Nanobody mutations against an EthD domain-containing protein

The target is an EthD domain-containing protein from Mycobacteriales: MARGMLIVESRPSSEDRRDEFDEWYVEVHMPEVLALDGFVSARRFRPLDGDGPYVSVYDMEGDDIGAIAKSMFAHARNGGFQMSDAMQFDPPPAMRVMELTTDLARAV

The starting nanobody, numbered sequentially rather than by an antibody scheme: QVQLQESGGGLVQPGGSLRLSCAASGSLYFIFLDGWYRQPPGKQREWVATIVNKRDKYYADSVKGRFAISRDNAKNTVYLQMNDLKPEDTAVYYCNAGGGGPNSWGQGTQVTVSS

In silico complex, binder last:
């Protein structure tokens, strides 16, 4: 069984819509992604200082990480996600799909 | 790897129309967002339009009501219908696959709007 992640960088469409963006992302978007087969957990990060994008990391697990990602993108194209214009598209969200190669824990 | 090929550019008079196409080929690339961008002469590349699905489409303010983005999933092709073209629309137009690597861009197609 392979493990991977989908990492997404996104921004609010404007500063005065940040709360709307946060609410939609956490309450609507992340749960919809996690409902898809192969997505097992998610974490969302805001920049520690100032003006960077938010980062969402979706942990993925299955026989084929690429196929899990393909299914999620097809779901989006078929209108399966409730989208929001509180998310900026200039630039659009940046996404990467990555496979886990090394899982090293700190000894306690 | 995915290869993107833009086409449909050309010289057109103000008020005219063009339809751009972006065909994806090569290794299959899974796209959450498909987008069109343009680079006017002497300026930085700017965003034009993004399609998520038939319902969820987004446009830059400068092109709203004049440009329409669409996608044919069977052909793996994204289109940009450009109507009521103006001289300020003159640019090299690029498509982009939002979920790809840092260089998921095509070569571009030139659009020139001049009388």

All structures and binding effects here, however plausible, are computed rather than measured.

What happens with F30Q+Y58Q? The nanobody's F30, in CDR1, rests against target F73, and its Y58, in CDR2, against target D85 and F89. The variant is a large predicted loss, and the start remains the running best. No reliable binding position emerges, so new contacts cannot be described. Removing two aromatic rings probably costs nonpolar contact, though neither mutation is isolated.

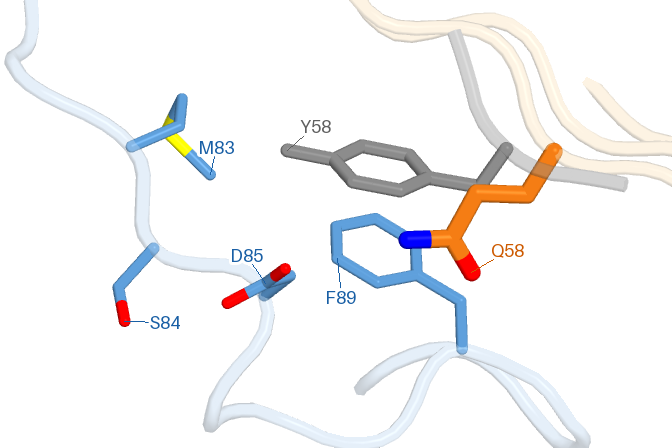
Y58Q near target M83, S84, D85 and F89, with the old side chain gray, the new one orange and target residues blue. Here and below, any dashes link polar atoms that lie close in one sampled model; the description keeps to bonds found in a majority of the models.

How does Y29D+D34R fare? In CDR1, Y29 has no lasting target contact, while D34 forms a salt bridge with target R77. The pair is predicted to be helpful and becomes the running best. D29 makes a salt bridge with target K70, and its backbone hydrogen-bonds to target R77. R34 has no stable partner, but framework R71 no longer crowds the like charge of target R77. The new charge pairing and reduced repulsion may outweigh the lost bridge.

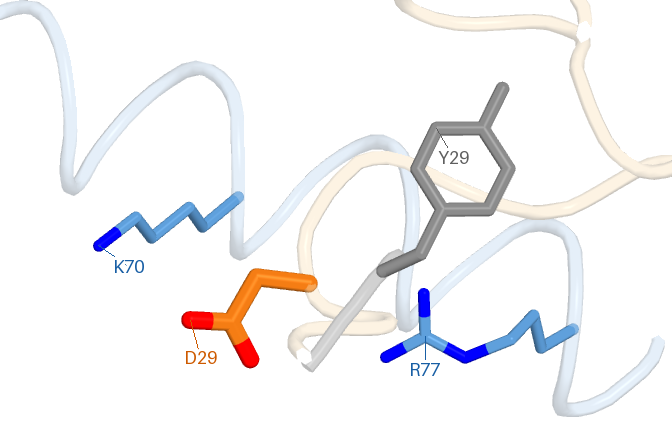
Y29D with target K70 and R77, the old binder laid onto the new pose.

Does the hydroxyl matter in Y58F? Y58 now lies against target S84, D85 and F89. Removing its hydroxyl is expected to enhance affinity, and F58 is carried forward. The ring keeps those neighbors and adds target M83, suggesting that a fully nonpolar ring suits the patch between the methionine and the phenylalanine.

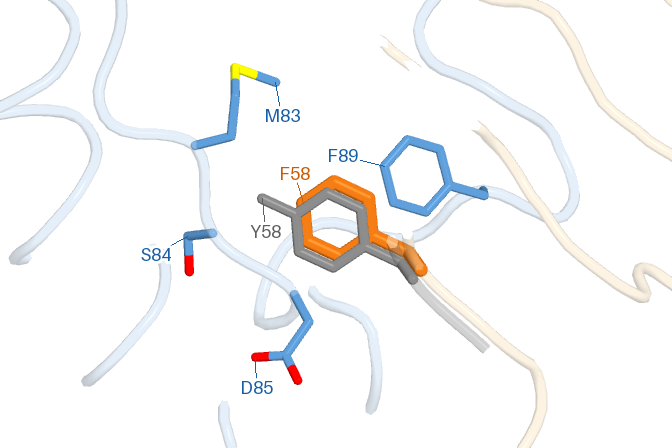
Y58F beside target M83, S84, D85 and F89.

What about N53D+G100S? N53, in CDR2, hydrogen-bonds to the backbone of target A76 and contacts R77 and G79; G100, in CDR3, only grazes target F73, M95 and V97. This is a predicted gain, and both mutations join the running best. D53 keeps only target G79, but S100 meets target F73 and hydrogen-bonds to the V97 backbone. Binder D56 and R71 also gain bonds to the backbones of target M83 and R77, respectively. These bonds may outweigh the contacts lost, though the credit cannot be divided.

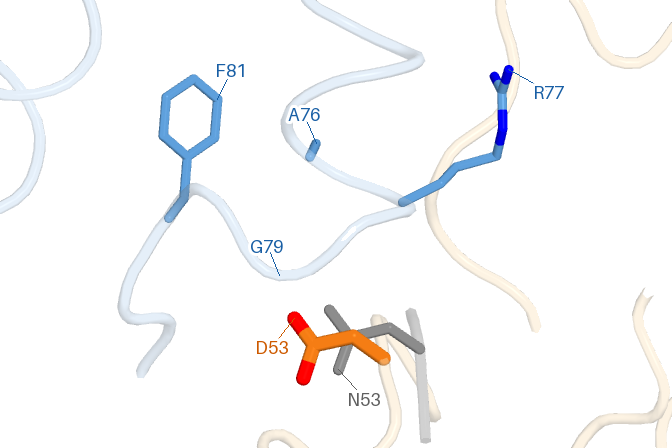
N53D among target A76, R77, G79 and F81.

What comes of L33Y+D56M? L33, in CDR1, touches target P93, and D56, in CDR2, lies against target M83 and bonds to its backbone. The variant is expected to be a weaker binder. Y33 shifts to target P92, and M56 keeps the contact without the bond. Framework Y37 and W47 also lose interactions with target F89, perhaps because the bulkier tyrosine disturbs their fit.

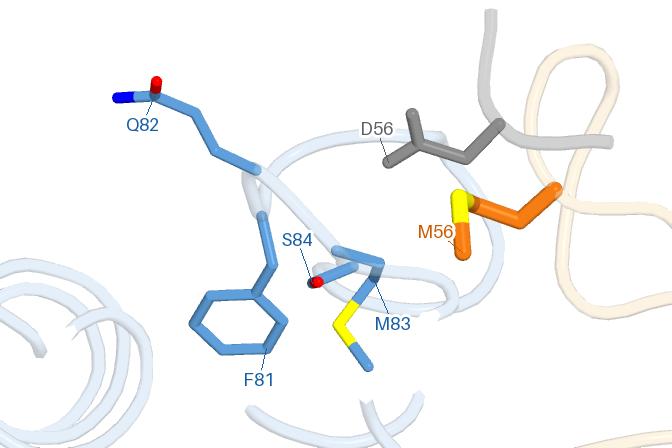
D56M near target F81, Q82, M83 and S84.

What does reversing a charge with D56K do? It replaces the aspartate bonded to the target M83 backbone, and is predicted to be harmful. K56 touches target F81, Q82 and M83 and bonds to the F81 backbone, while neighboring binder R55 loses its bonds to target G79 and F81. The lysine seems to compete with R55 for the same backbone oxygens.

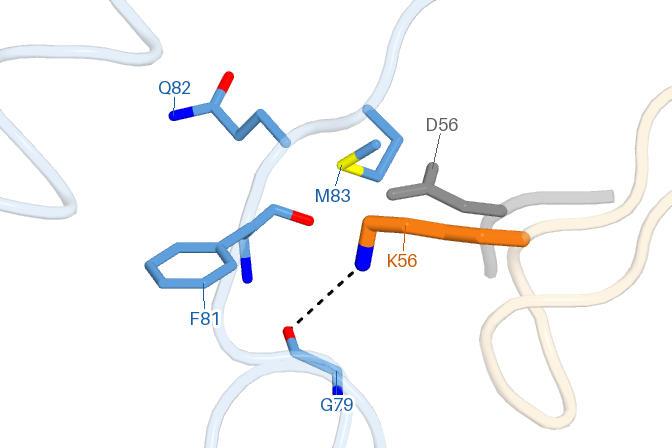
D56K with target G79, F81, Q82 and M83.

How do I31L+F58W affect the design? The backbone of I31, in CDR1, bonds to target R77, and F58 covers target M83, S84, D85 and F89. The result is a large predicted loss, with no dependable model of the complex. Tryptophan may be too big for its site, or leucine may reshape CDR1.

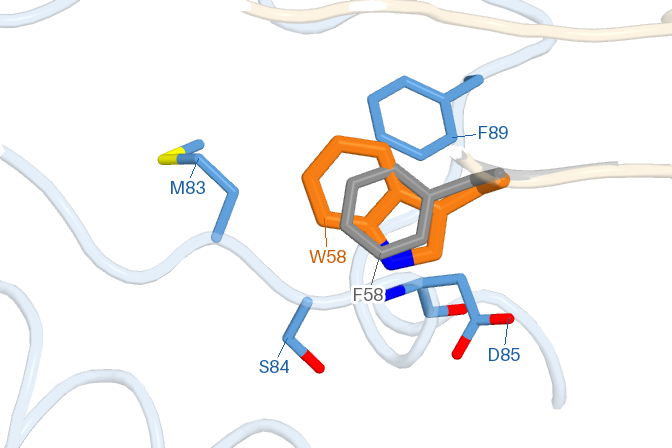
F58W near target M83, S84, D85 and F89, the variant laid onto the earlier design's pose.

What follows from G99I in CDR3? G99 just brushes target F73 and M95. Isoleucine is expected to reduce affinity sharply. It only skims target M95, and binder S100 loses touch with target F73. The loop may need glycine's small size or backbone freedom, since the contact changes alone seem modest for such a drop.

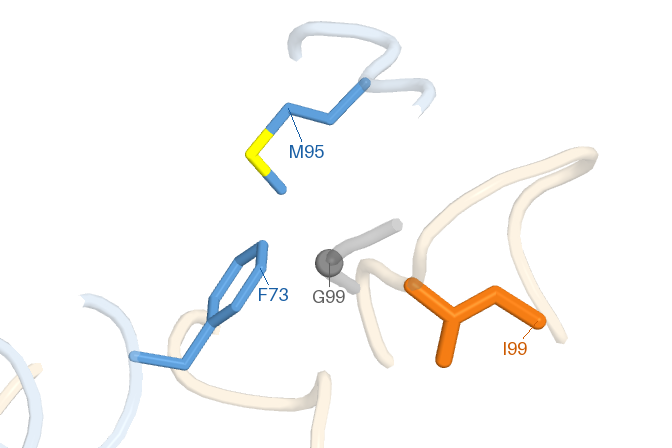
G99I beside target F73 and M95.

How does R55K compare? R55, in CDR2, hydrogen-bonds to the backbones of target G79 and F81. The swap is predicted to be harmless but no improvement, so R55 stays. Lysine makes both bonds, suggesting that either long, positive donor can serve.

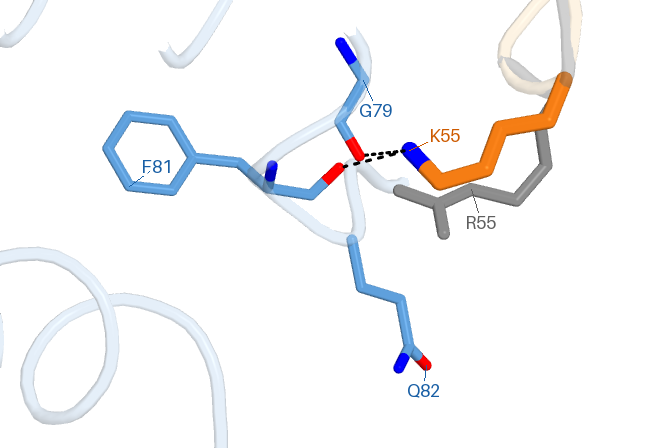
R55K near target G79, F81 and Q82.

What if two side chains shrink, in L33G+D56S? L33 contacts target P93, and D56 both touches and bonds to target M83. Predicted affinity is essentially unchanged, and the running best stands. G33 loses its contact and S56 touches target M83 without the bond. Binder F32 and V52 pick up target M83 and A76, respectively, which may compensate.

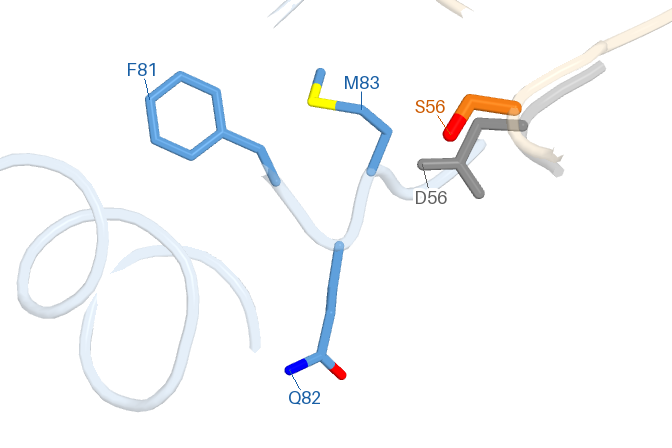
D56S with target F81, Q82 and M83.

Where does D56K+G99N lead? D56 holds the target M83 backbone, and G99 sits at the edge of target F73 and M95. Together the mutations give a large predicted loss. K56 takes over binder R55's bonds to target G79 and F81, while N99 scarcely reaches target M95. The drop exceeds that of D56K alone, again suggesting that position 99 needs glycine.

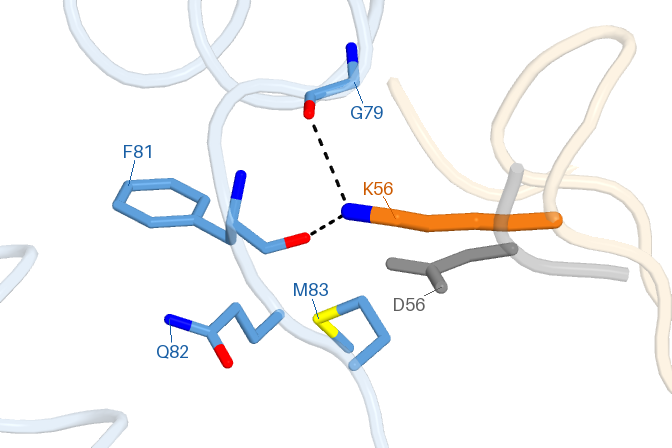
D56K alongside target G79, F81, Q82 and M83.

What does the amide bring in D56N? The aspartate's one hydrogen bond is to the target M83 backbone. Asparagine is expected to make a stronger binder and enters the running best. N56 keeps that bond and contact and adds a bond to the target F81 backbone. Its amide can donate as well as accept, and is probably short enough to leave binder R55 undisturbed.

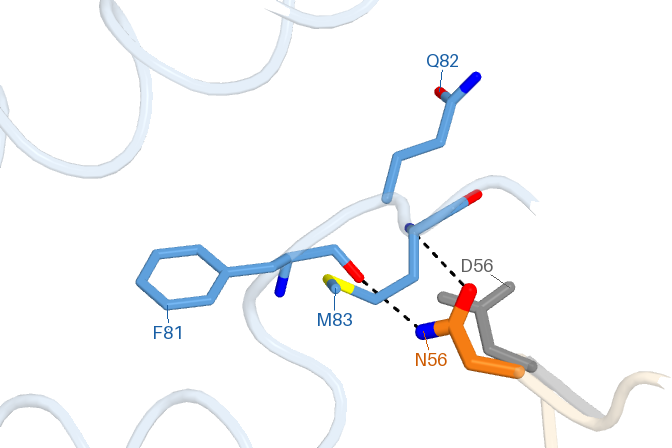
D56N near target F81, Q82 and M83.

How does CDR3 respond to G101K? G101 shares a backbone-to-backbone hydrogen bond with target M95, in a strand. The mutation is a predicted loss. K101 only grazes target M95, and binder S100 loses its bond to target V97. A side chain here may shift the loop's alignment with the strand.

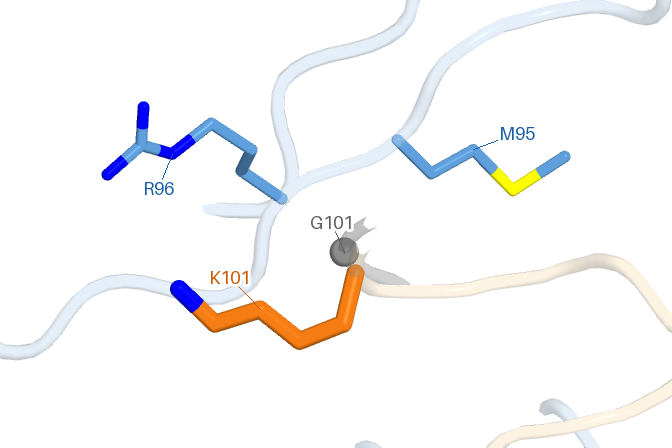
G101K beside target M95 and R96.

And D53A+G101F? D53 rests on target G79, and G101 pairs with the target M95 backbone. This variant is expected to reduce affinity. A53 only skirts target A76 through G79. F101 keeps the backbone pairing, but binder N56, R71 and S100 lose bonds to target M83, R77 and V97, respectively. Both replacements of G101 thus accompany loss of the S100 bond, although D53A may contribute here.

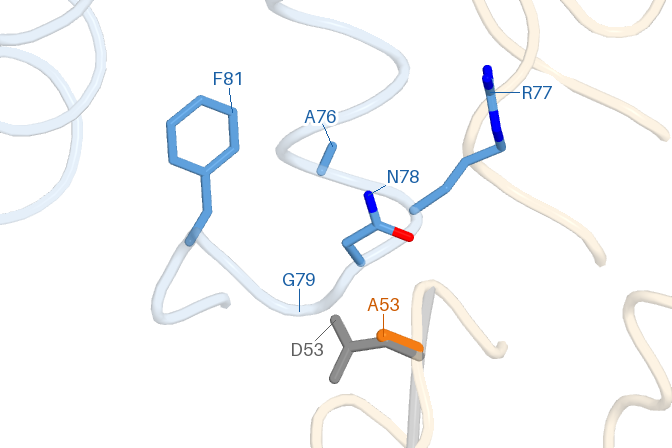
D53A among target A76, R77, N78, G79 and F81.

What is the effect of D53T+N56K? D53 touches target G79, while N56 bonds to the target F81 and M83 backbones. The pair is predicted to be very harmful. T53 makes only glancing contacts, K56 bonds to target G79 and F81 but leaves M83, and binder R71 loses its bond to target R77. That bond also disappears with D53A, so the aspartate may help position R71.

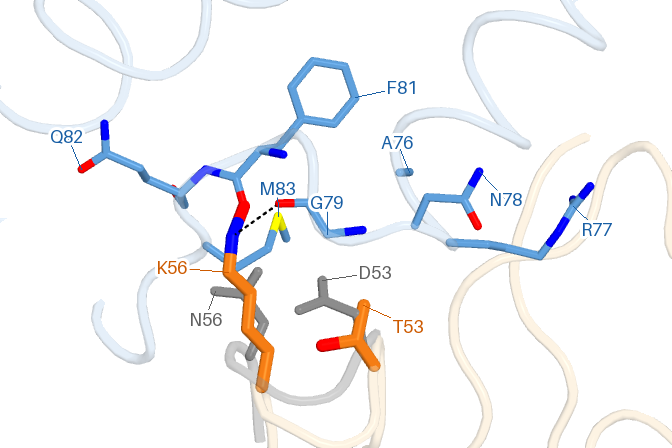
N56K and D53T near target A76, R77, G79, F81 and M83.

What does K54P do to CDR2? K54 has no regular target partner. Proline is predicted to be harmless, with no gain, and is not kept. It makes no lasting contact either, and the loop apparently accommodates its rigid backbone.

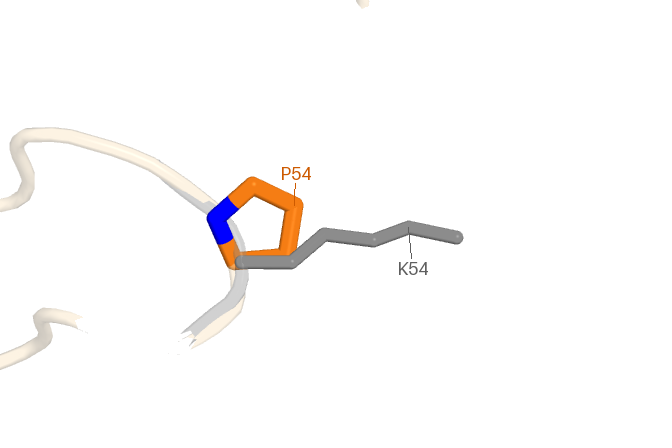
K54P, with no target residue close enough to be drawn.

What does D29L reveal? D29 forms the salt bridge with target K70, and its backbone bonds to target R77. Leucine is expected to make a much weaker binder. It keeps the K70 contact and the backbone bond but cannot pair charges, and binder R71 loses its bond to target R77. Together with the earlier gain on replacing tyrosine, this points to negative charge as the key feature.

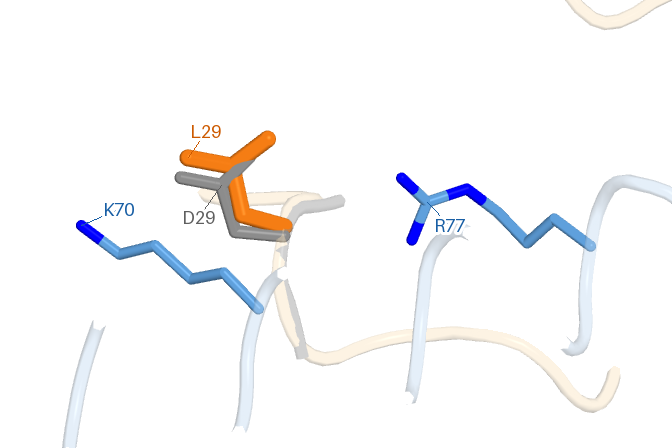
D29L with target K70 and R77.

What results from T50F+S100M? T50, in CDR2, touches target F89, and S100 meets target F73 and bonds to the V97 backbone. A large loss is predicted. F50 still contacts target F89, but framework Y37 and W47 lose interactions with it. M100 touches target F73, R96 and V97 without the bond. Crowding, the missing hydroxyl or both could be responsible.

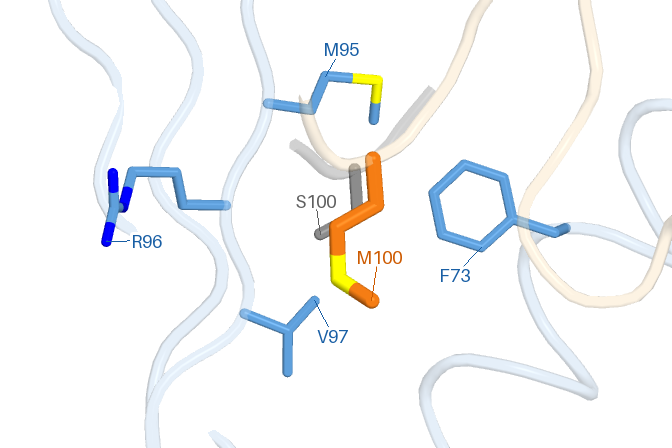
S100M near target F73, M95, R96 and V97.

How does F30M+F58R turn out? F30 lies against target A69, K70 and F73, and F58 against target M83, S84, D85 and F89. The variant is expected to reduce affinity greatly. M30 keeps those neighbors and adds target V97. R58 bonds to the target S84 backbone but gives up M83, and framework Y37 loses its hold on target F89 and D90. The rings probably fit better than flexible chains, though their separate roles remain unresolved.

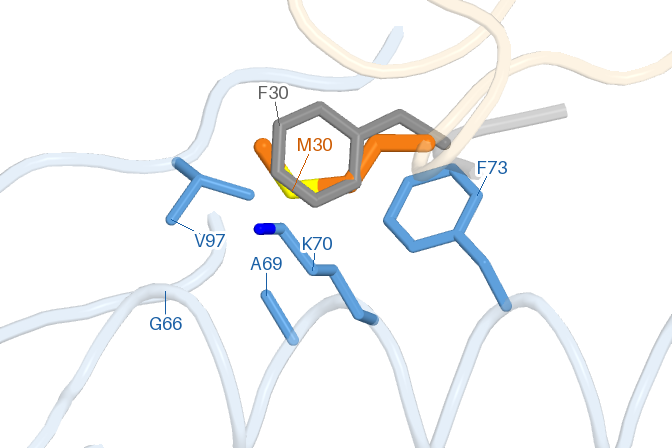
F30M among target G66, A69, K70, F73 and V97.

The best design overall carries Y29D+D34R+N53D+D56N+Y58F+G100S. It has a confidently modelled interface and is expected to bind far more strongly than the start.

Its sequence is: QVQLQESGGGLVQPGGSLRLSCAASGSLDFIFLRGWYRQPPGKQREWVATIVDKRNKFYADSVKGRFAISRDNAKNTVYLQMNDLKPEDTAVYYCNAGGSGPNSWGQGTQVTVSS

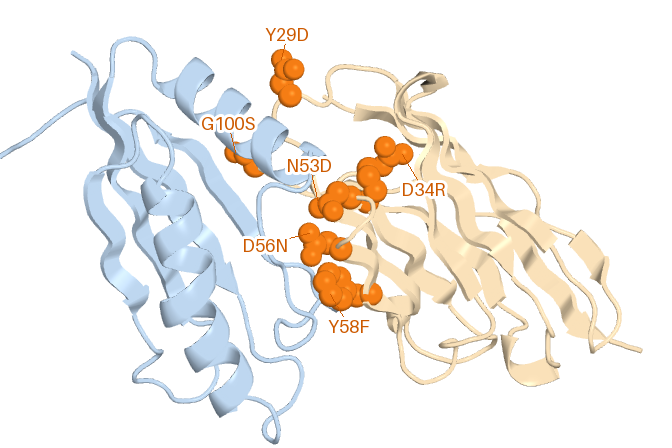
The whole final complex, with the target pale blue, the binder pale orange and side chains that differ from the start as orange spheres.

What does this target want from a binder? Along the target helix bearing K70 and F73, the predictions favor a negative charge at binder position 29, with phenylalanines retained at 30 and 32. Around target M83 and F89, they favor phenylalanine at 58 and a small residue at 50, leaving room for framework Y37 and W47.

The exposed backbone of target G79, F81 and M83 calls for hydrogen-bonding partners: arginine or lysine at binder 55 and a short amide at 56, with aspartate retained at 53. Beside the strand holding target M95 and V97, the favored CDR3 has serine at 100 between glycines at 99 and 101.

The predictions argue against lysine at binder 56, losing the charge at 29 and adding side chains at 99 or 101. Replacing F30 or F58 and enlarging 33, 50 or 100 also look unfavorable, though that evidence comes only from paired mutations.